# Tuning a minibinder against a Frankiaceae FMN-binding protein

The surface covered by this binder lies between the target's N-terminal helix and a helical stretch near its C-terminus, where loops and strands present aromatic and aliphatic side chains among charged ones. The target is a pyridoxamine 5'-phosphate oxidase-related FMN-binding protein from Frankiaceae.

Target sequence: MSRKMYSAQEIKEFIEEFRANGGRPAGLFEGATLLLLDSGPEPDGSPHVCPLNFYPDKGRYYVFAANDGADEDPRWLGQLRANPAATIEVDGKVLQVTAVELHGGERSSIYARQAARNPQFEHFQNLTSRVIPVVALVPTKGA

Starting minibinder, 67 residues: SKGLTPEERYEEMRDKFYKIFKKYMKIYKNAKKGEKEEVAKEFKEEMAKLFLEYGLDDEKMLNMLIF

A model of the two together, with the target as the first chain:
């Protein structure tokens, strides 16, 4: 079974360093394909910001609701299903995006591309019978 | 690792990756500003050795830095 790799403090430090590094992964994470997703406020009004791996393709940023192979969806997915308007920080940019959940063959194709370059995603798929959702984060036109 | 299933071999590699990463996060956090670049270089060298042991290339190494 997958283990949680990062403490809440380590996630906080990653986000701070990411932002201080011009909106890119810093230090030991330099070169990794990571973005920050602001999927909307918590019930208390505080922001919910998650570092996520992404697969870039044709101006879109695909993210994966793997939740380390757990049987539960991550909280950010539920937030995006309720309100697909979100903000990402990626590649030195801050972008407004619309979340579009993929289905069927399109979902499976993008997941396979990520698993081909990161064996952890094949491992996550083996840990659960849940069909791991894939979400396209599509930059909003006319911004 | 002889006698391990592919999944067990992956878990072994991931456990080793986790140990190396947590070690270098502590070293990196505590390093002086002028030393941080060398710490990051040592980390990448250690990761390259681990991935070579398990037949993974440099591209997969960078992708193993996940959330």
């Amino acid at each position: 079974m997958s283990r949680k790799m990062y403490s809440a403090q380590e996630i906080k430090e990653f986000i701070e360093e990411f932002r201080a590094n011009g909106g890119r992964p810093a230090g030991l994470f330099e070169g990794a394909t990571l973005l920050l997703l602001d999927s909307g406020p918590e019930p208390d009004g505080s922001p919910h910001v998650c570092p996520l791996n992404f697969y870039p393709d044709k101006g879109r940023y695909y993210v994966f609701a793997a939740n380390d192979g757990a049987d539960e969806d991550p909280r950010w997915l539920g937030q995006l299903r309720a309100n697909p308007a979100a903000t990402i920080e990626v590649d030195g940019k801050v972008l407004q995006v619309t979340a579009v959940e993929l289905h069927g063959g399109e979902r499976s194709s993008i997941y396979a591309r990520q698993a081909a370059r990161n064996p952890q995603f094949e491992h996550f798929q083996n840990l659960t019978s849940r069909v791991i959702p894939v979400v396209a984060l599509v930059p909003t036109k006319g911004a | 690792s002889k006698g391990l299933t592919p999944e067990e071999r992956y878990e072994e590699m991931r456990d080793k990756f986790y140990k190396i990463f947590k070690k270098y996060m502590k070293i990196y956090k505590n390093a002086k500003k002028g030393e941080k670049e060398e710490v990051a270089k040592e980390f990448k060298e250690e990761m390259a050795k681990l991935f070579l042991e398990y037949g993974l290339d440099d591209e997969k190494m960078l992708n193993m830095l996940i959330f």

Every structure and every verdict on binding here was computed, not measured. Each variant was built from, and compared with, the best design so far, called the parent sequence.

## 1. K29Y

Lys29, on the binder's first helix, formed a salt bridge with target Glu13. Replacing it with tyrosine was predicted to be beneficial, and the change was kept. The ring lay against target Glu10 and Glu13, while binder Tyr28 gained a hydrogen bond to target Glu17. Broad contact along this helix may be worth more than an exposed charge pair.

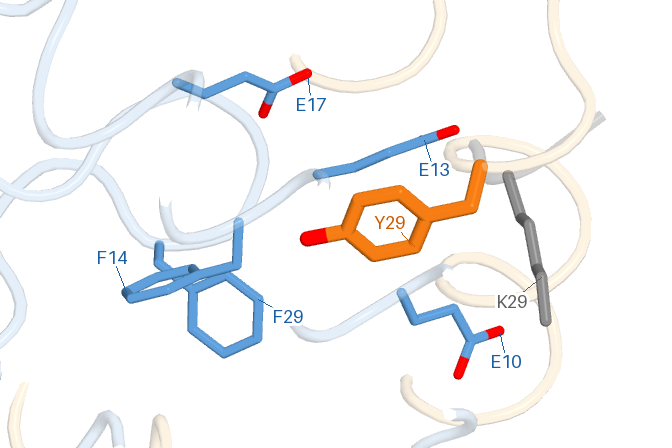
K29Y near target Glu10, Glu13 and Glu17 (blue), with the old side chain (gray) overlaid on the pose of the new one (orange). Dashes in these pictures mark polar contacts in a single prediction; the discussion ignores those that don't recur across predictions.

## 2. Y28I

Binder Tyr28 hydrogen-bonded to target Glu17 and rested against target Gly27 and Leu28. The isoleucine variant underperformed in silico and was dropped. It still touched Gly27 and Leu28 but lost Glu17, probably because isoleucine is shorter and has no hydroxyl.

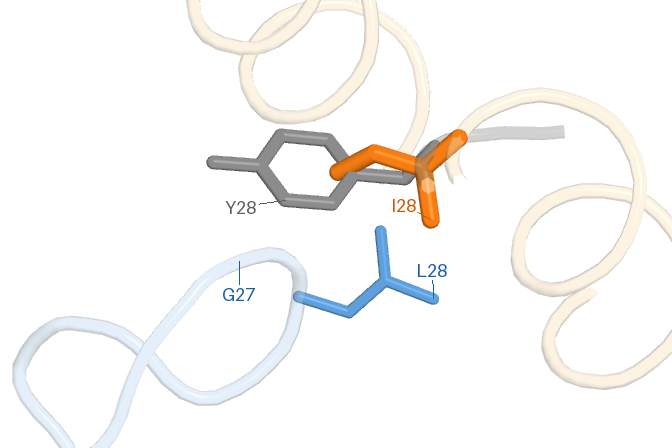
Y28I beside target Gly27 and Leu28, with the old binder superimposed on the new pose.

## 3. Y28H

The same tyrosine, spanning target Glu17, Gly27 and Leu28, became histidine. This variant was predicted to bind worse, so Tyr28 stayed. Histidine preserved the hydrogen bond but no longer reached Gly27, suggesting that the larger ring matters too.

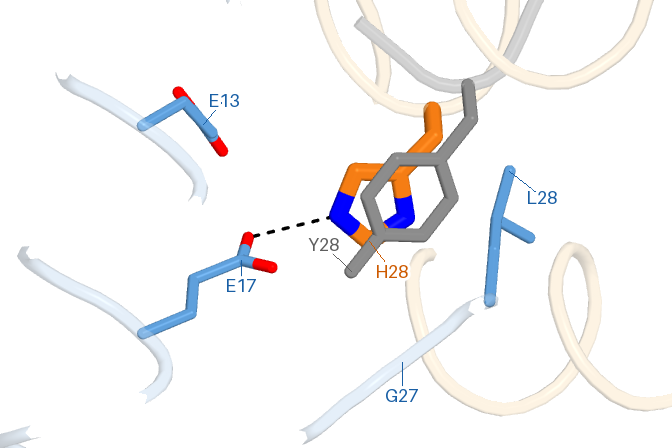
Y28H among target Glu13, Glu17, Gly27 and Leu28.

## 4. L62P

Leu62, in the binder's C-terminal loop, touched target Gly31. Proline here was expected to enhance affinity and joined the parent sequence. It met the same glycine, while binder Arg14 and Tyr18 gained contact with target Pro119, and Tyr18 hydrogen-bonded to target Asn118. Proline restricts the backbone and may have steadied the loop.

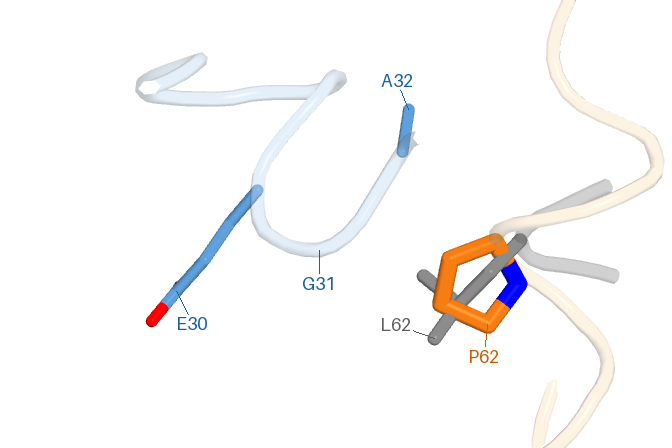
L62P next to target Glu30, Gly31 and Ala32.

## 5. Y10F

Tyr10, early in the binder's first helix, only grazed target Ala116 and Pro119. Removing its hydroxyl was predicted to be deleterious, and the parent sequence stood. Phe10 settled against Pro119 as binder Tyr18 lost that contact, possibly a poor trade in this background.

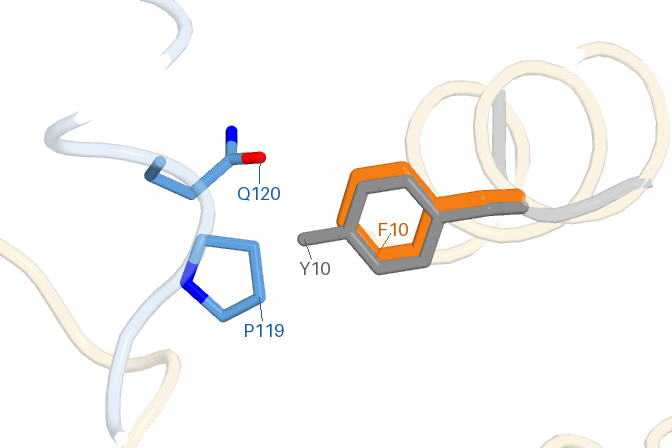
Y10F by target Pro119 and Gln120, with the old binder overlaid on the new pose.

## 6. F21L

Midway along that helix, binder Phe21 leaned on target Phe29. Leucine was predicted to be neutral and was not adopted. It touched Phe29 as well, so an aromatic ring seemed unnecessary here.

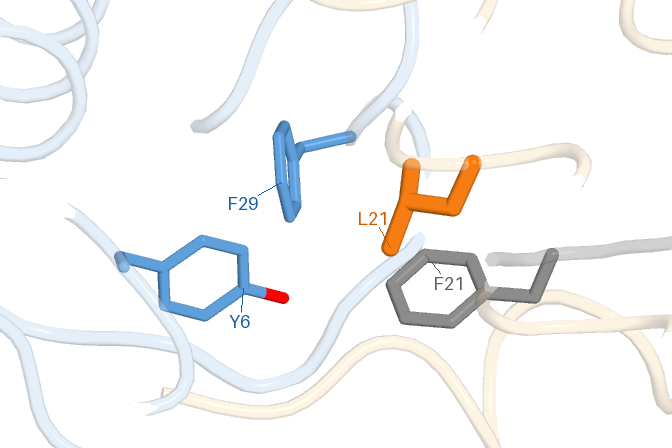
F21L with target Tyr6 and Phe29.

## 7. Y18I

Binder Tyr18, also on the first helix, hydrogen-bonded to target Asn118 and contacted target Pro119. The isoleucine variant was expected to be a weaker binder and was set aside. Ile18 lost both interactions and merely brushed target Gln120, likely for lack of reach and a polar tip.

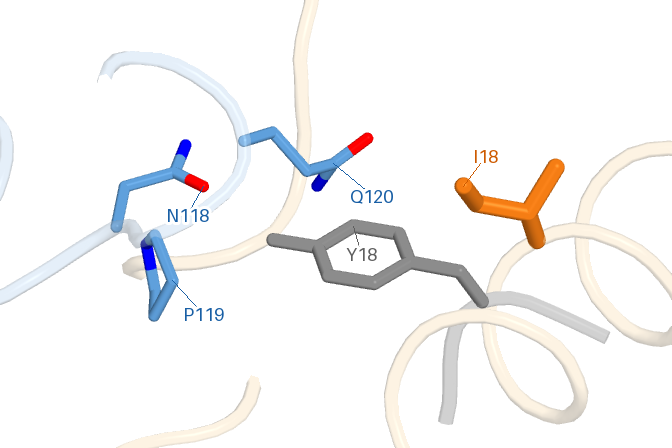
Y18I near target Asn118, Pro119 and Gln120.

## 8. Y10F/R14L/F21L

On the binder's first helix, Tyr10 skimmed target Ala116 and Pro119, Arg14 touched target Pro119, and Phe21 met target Phe29. The triple replacement outperformed the parent sequence in silico and took its place.

Phe10 now nestled against target Pro119, Gln120 and His123, and Leu14 against target Arg3 and Gln120, while Leu21 made only faint contact. Since neither Y10F nor F21L had helped alone, Leu14 may have let Phe10 sit better. However, R14L was never tried separately, so the credit belongs to the combination.

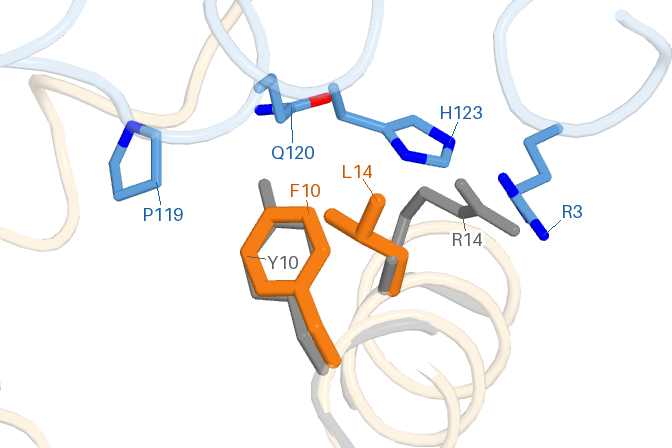
Y10F/R14L with target Arg3, Pro119, Gln120 and His123, the old binder superimposed on the new pose.

## 9. F10Y/Y28M/L65M

Binder Phe10 contacted target Pro119, Gln120 and His123, and binder Tyr28 held target Glu17, Gly27 and Leu28. In the binder's loop, Leu65 lay against target Phe29 and Ala32. Replacing all three was predicted to be strongly deleterious, and none was kept.

Tyr10 left Pro119 and hydrogen-bonded to the Gln120 backbone, Met28 retained only Leu28, and Met65 exchanged Ala32 for Leu28. Losing Tyr28 plausibly contributed, given variants 2 and 3, but its share cannot be separated.

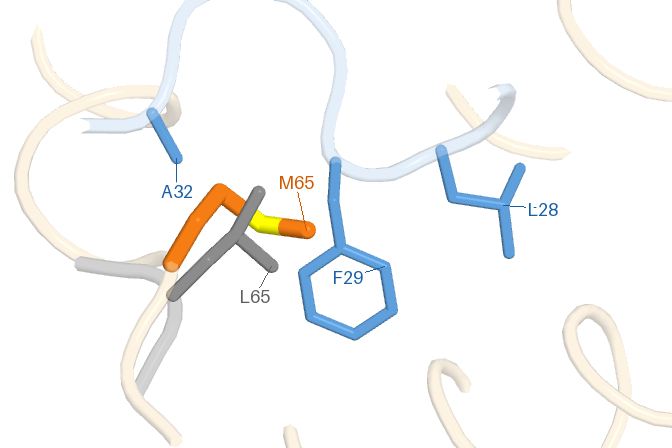
L65M beside target Leu28, Phe29 and Ala32.

## 10. M64K

Met64, in the binder's loop, rested on target Gln120 and made a backbone hydrogen bond to it. Lysine was expected to reduce affinity, so methionine remained. Lys64 touched target Pro119 instead and lost the bond, hinting that a charge here unsettled the loop's fit.

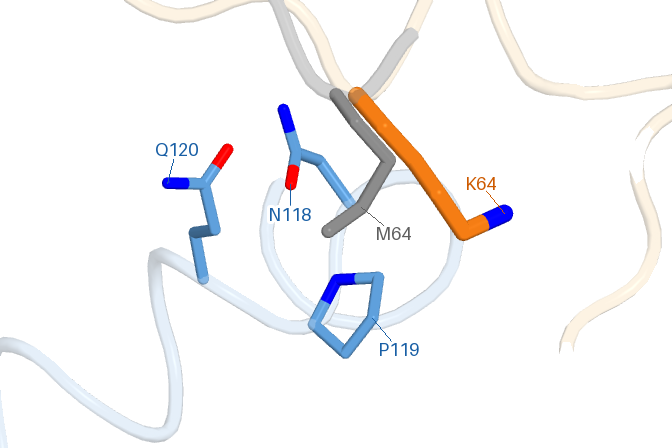
M64K alongside target Asn118, Pro119 and Gln120.

## 11. Y29K/I66G/F67V

Binder Tyr29 touched target Glu13, and binder Ile66 touched target Lys4, Asn53, Phe121 and Phe124. The binder's last residue, Phe67, occupied a hydrophobic pocket of target Tyr6, Ile11, Phe14, Phe29, Leu34 and Pro51. This variant underperformed in silico and was discarded.

Lys29 restored the Glu13 salt bridge, but the tail shifted. Gly66 and Val67 made backbone hydrogen bonds with target Met1 and Ser2, and Val67 lay against target Gln120 and Phe124. The smaller residues probably could not anchor the tail in the pocket.

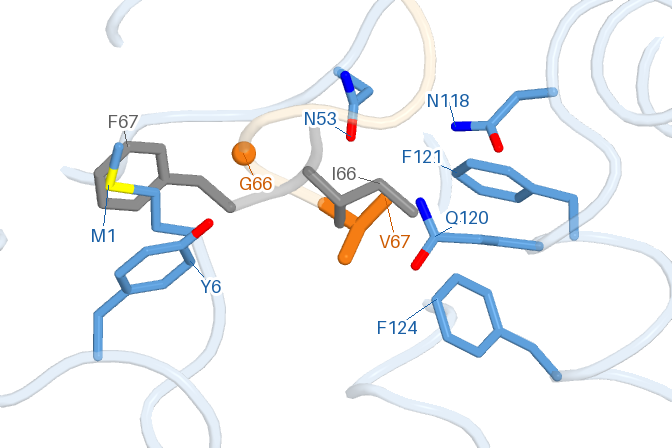
I66G/F67V with target Met1, Tyr6, Asn53, Gln120 and Phe124.

## 12. D15G/Y28G/F67T

Binder Asp15 had only glancing contact with target Arg3, whereas Tyr28 held target Glu17, Gly27 and Leu28, and Phe67 filled the pocket. Predicted to bind far worse, this variant went no further. Neither glycine made lasting contact, and Thr67 left the pocket for target Phe121 and Phe124. Lost aromatic contacts and a helix loosened by glycines could both have contributed.

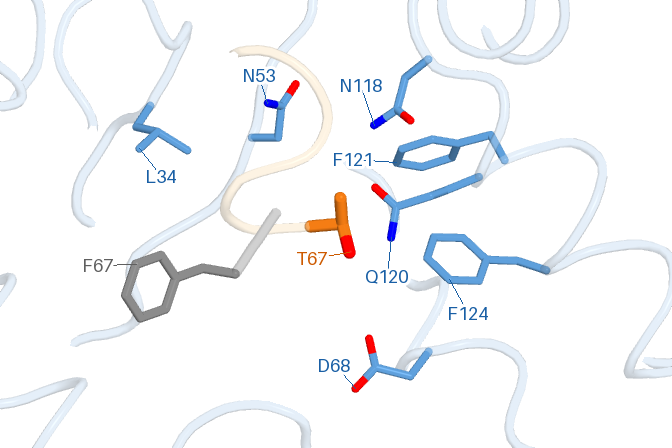
F67T amid target Leu34, Asn53, Phe121 and Phe124.

## 13. Y29K/A48K/I66F

Binder Tyr29 met target Glu13, and binder Ile66 sat among target Lys4, Asn53, Phe121 and Phe124. Ala48, on the binder's second helix, had no stable partner. The result was expected to be a much weaker binder and was not retained.

Lys29 paired with Glu13, and Lys48 stayed off the target. Phe66 kept its backbone hydrogen bond to target Tyr6 but lay against target Gln120 and Phe124. An awkward ring may have compounded the loss of Tyr29, though the contacts do not explain so large a drop.

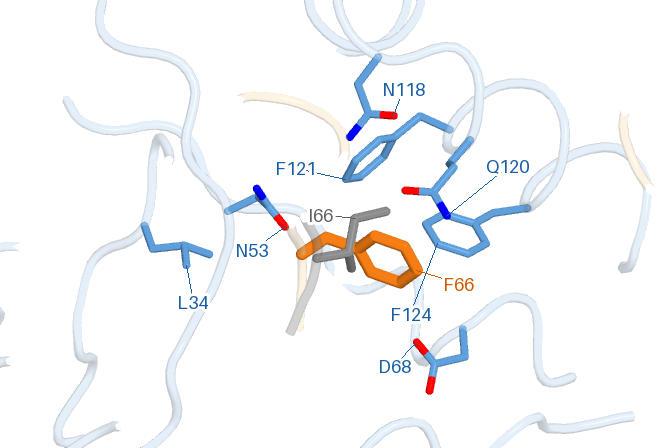
I66F near target Asn53, Gln120, Phe121 and Phe124.

## 14. L65F

Binder Leu65 touched target Phe29 and Ala32, with its backbone hydrogen-bonded to target Asn53. Phenylalanine left predicted binding about the same, and leucine stayed. The Phe29 contact and the backbone bond both survived, and may be what this position chiefly supplies.

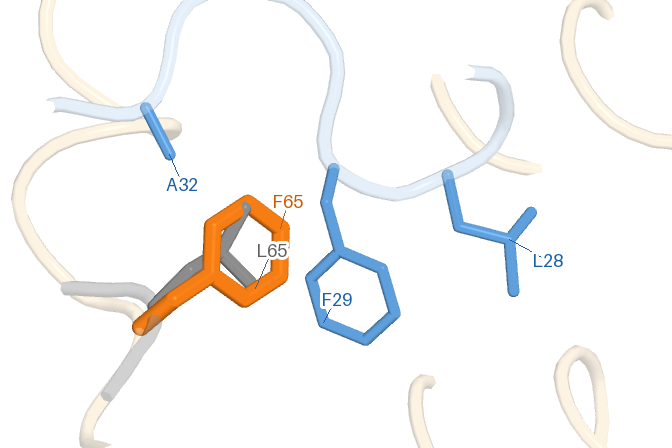
L65F by target Leu28, Phe29 and Ala32.

## 15. I66K

Binder Ile66, which touched target Lys4, Asn53, Phe121 and Phe124, was now replaced alone. Lysine was predicted to be neutral and was not carried forward. It kept the backbone bond to target Tyr6, lay along target Gln120 and Phe124, and formed a salt bridge with target Asp68, perhaps offsetting lost hydrophobic contact.

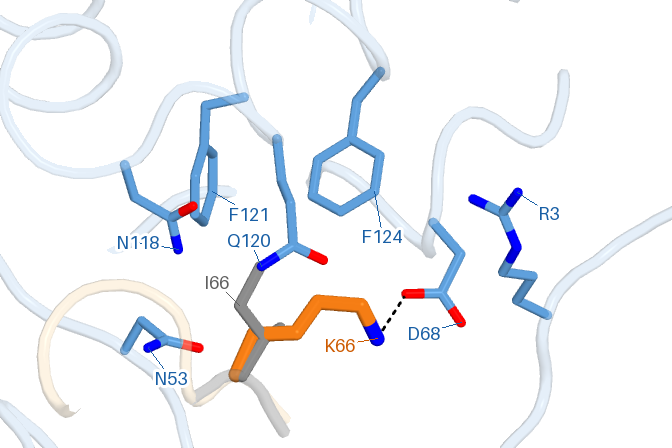
I66K with target Asn53, Asp68, Gln120 and Phe124.

## 16. E11Q

Glu11, on the binder's first helix, rested against target His123. The glutamine variant matched the parent sequence in silico and did not replace it. Gln11 only brushed target Arg3 and His123, suggesting that the charge here mattered little.

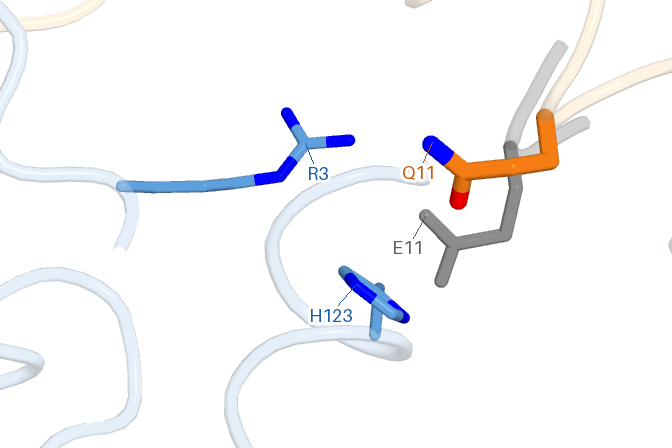
E11Q near target Arg3 and His123.

## What the predictions favor

The best design was variant 8, carrying Y10F/R14L/F21L/K29Y/L62P. It was predicted to bind far better than the start, with a confidently modelled interface.

Final sequence: SKGLTPEERFEEMLDKFYKILKKYMKIYYNAKKGEKEEVAKEFKEEMAKLFLEYGLDDEKMPNMLIF

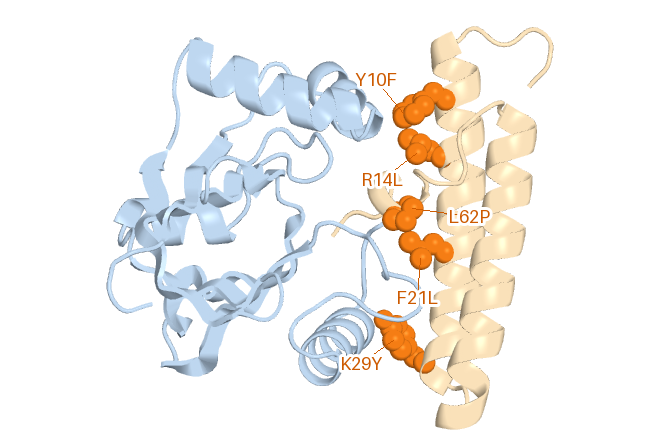
The final complex, with the target in pale blue, the binder in pale orange and side chains changed from the start as orange spheres.

Along the binder's first helix, the predictions favor tyrosines that combine reach with a polar tip: Tyr18 toward target Gln120, Tyr28 between target Glu17 and Leu28, and Tyr29 against target Glu13. Nonpolar Phe10, Leu14 and Leu21 are favored as a set.

In the binder's tail, they favor Pro62, methionine over lysine at 64, backbone hydrogen bonds to target Tyr6, Asn53 and Gln120, and Phe67 in the hydrophobic pocket. Binder position 65 tolerates phenylalanine, 66 lysine and 11 glutamine.

They argue against smaller side chains at binder positions 18 and 28. Shrinking Phe67, or placing glycine or phenylalanine at 66, also looks risky, although those replacements were only tried alongside others.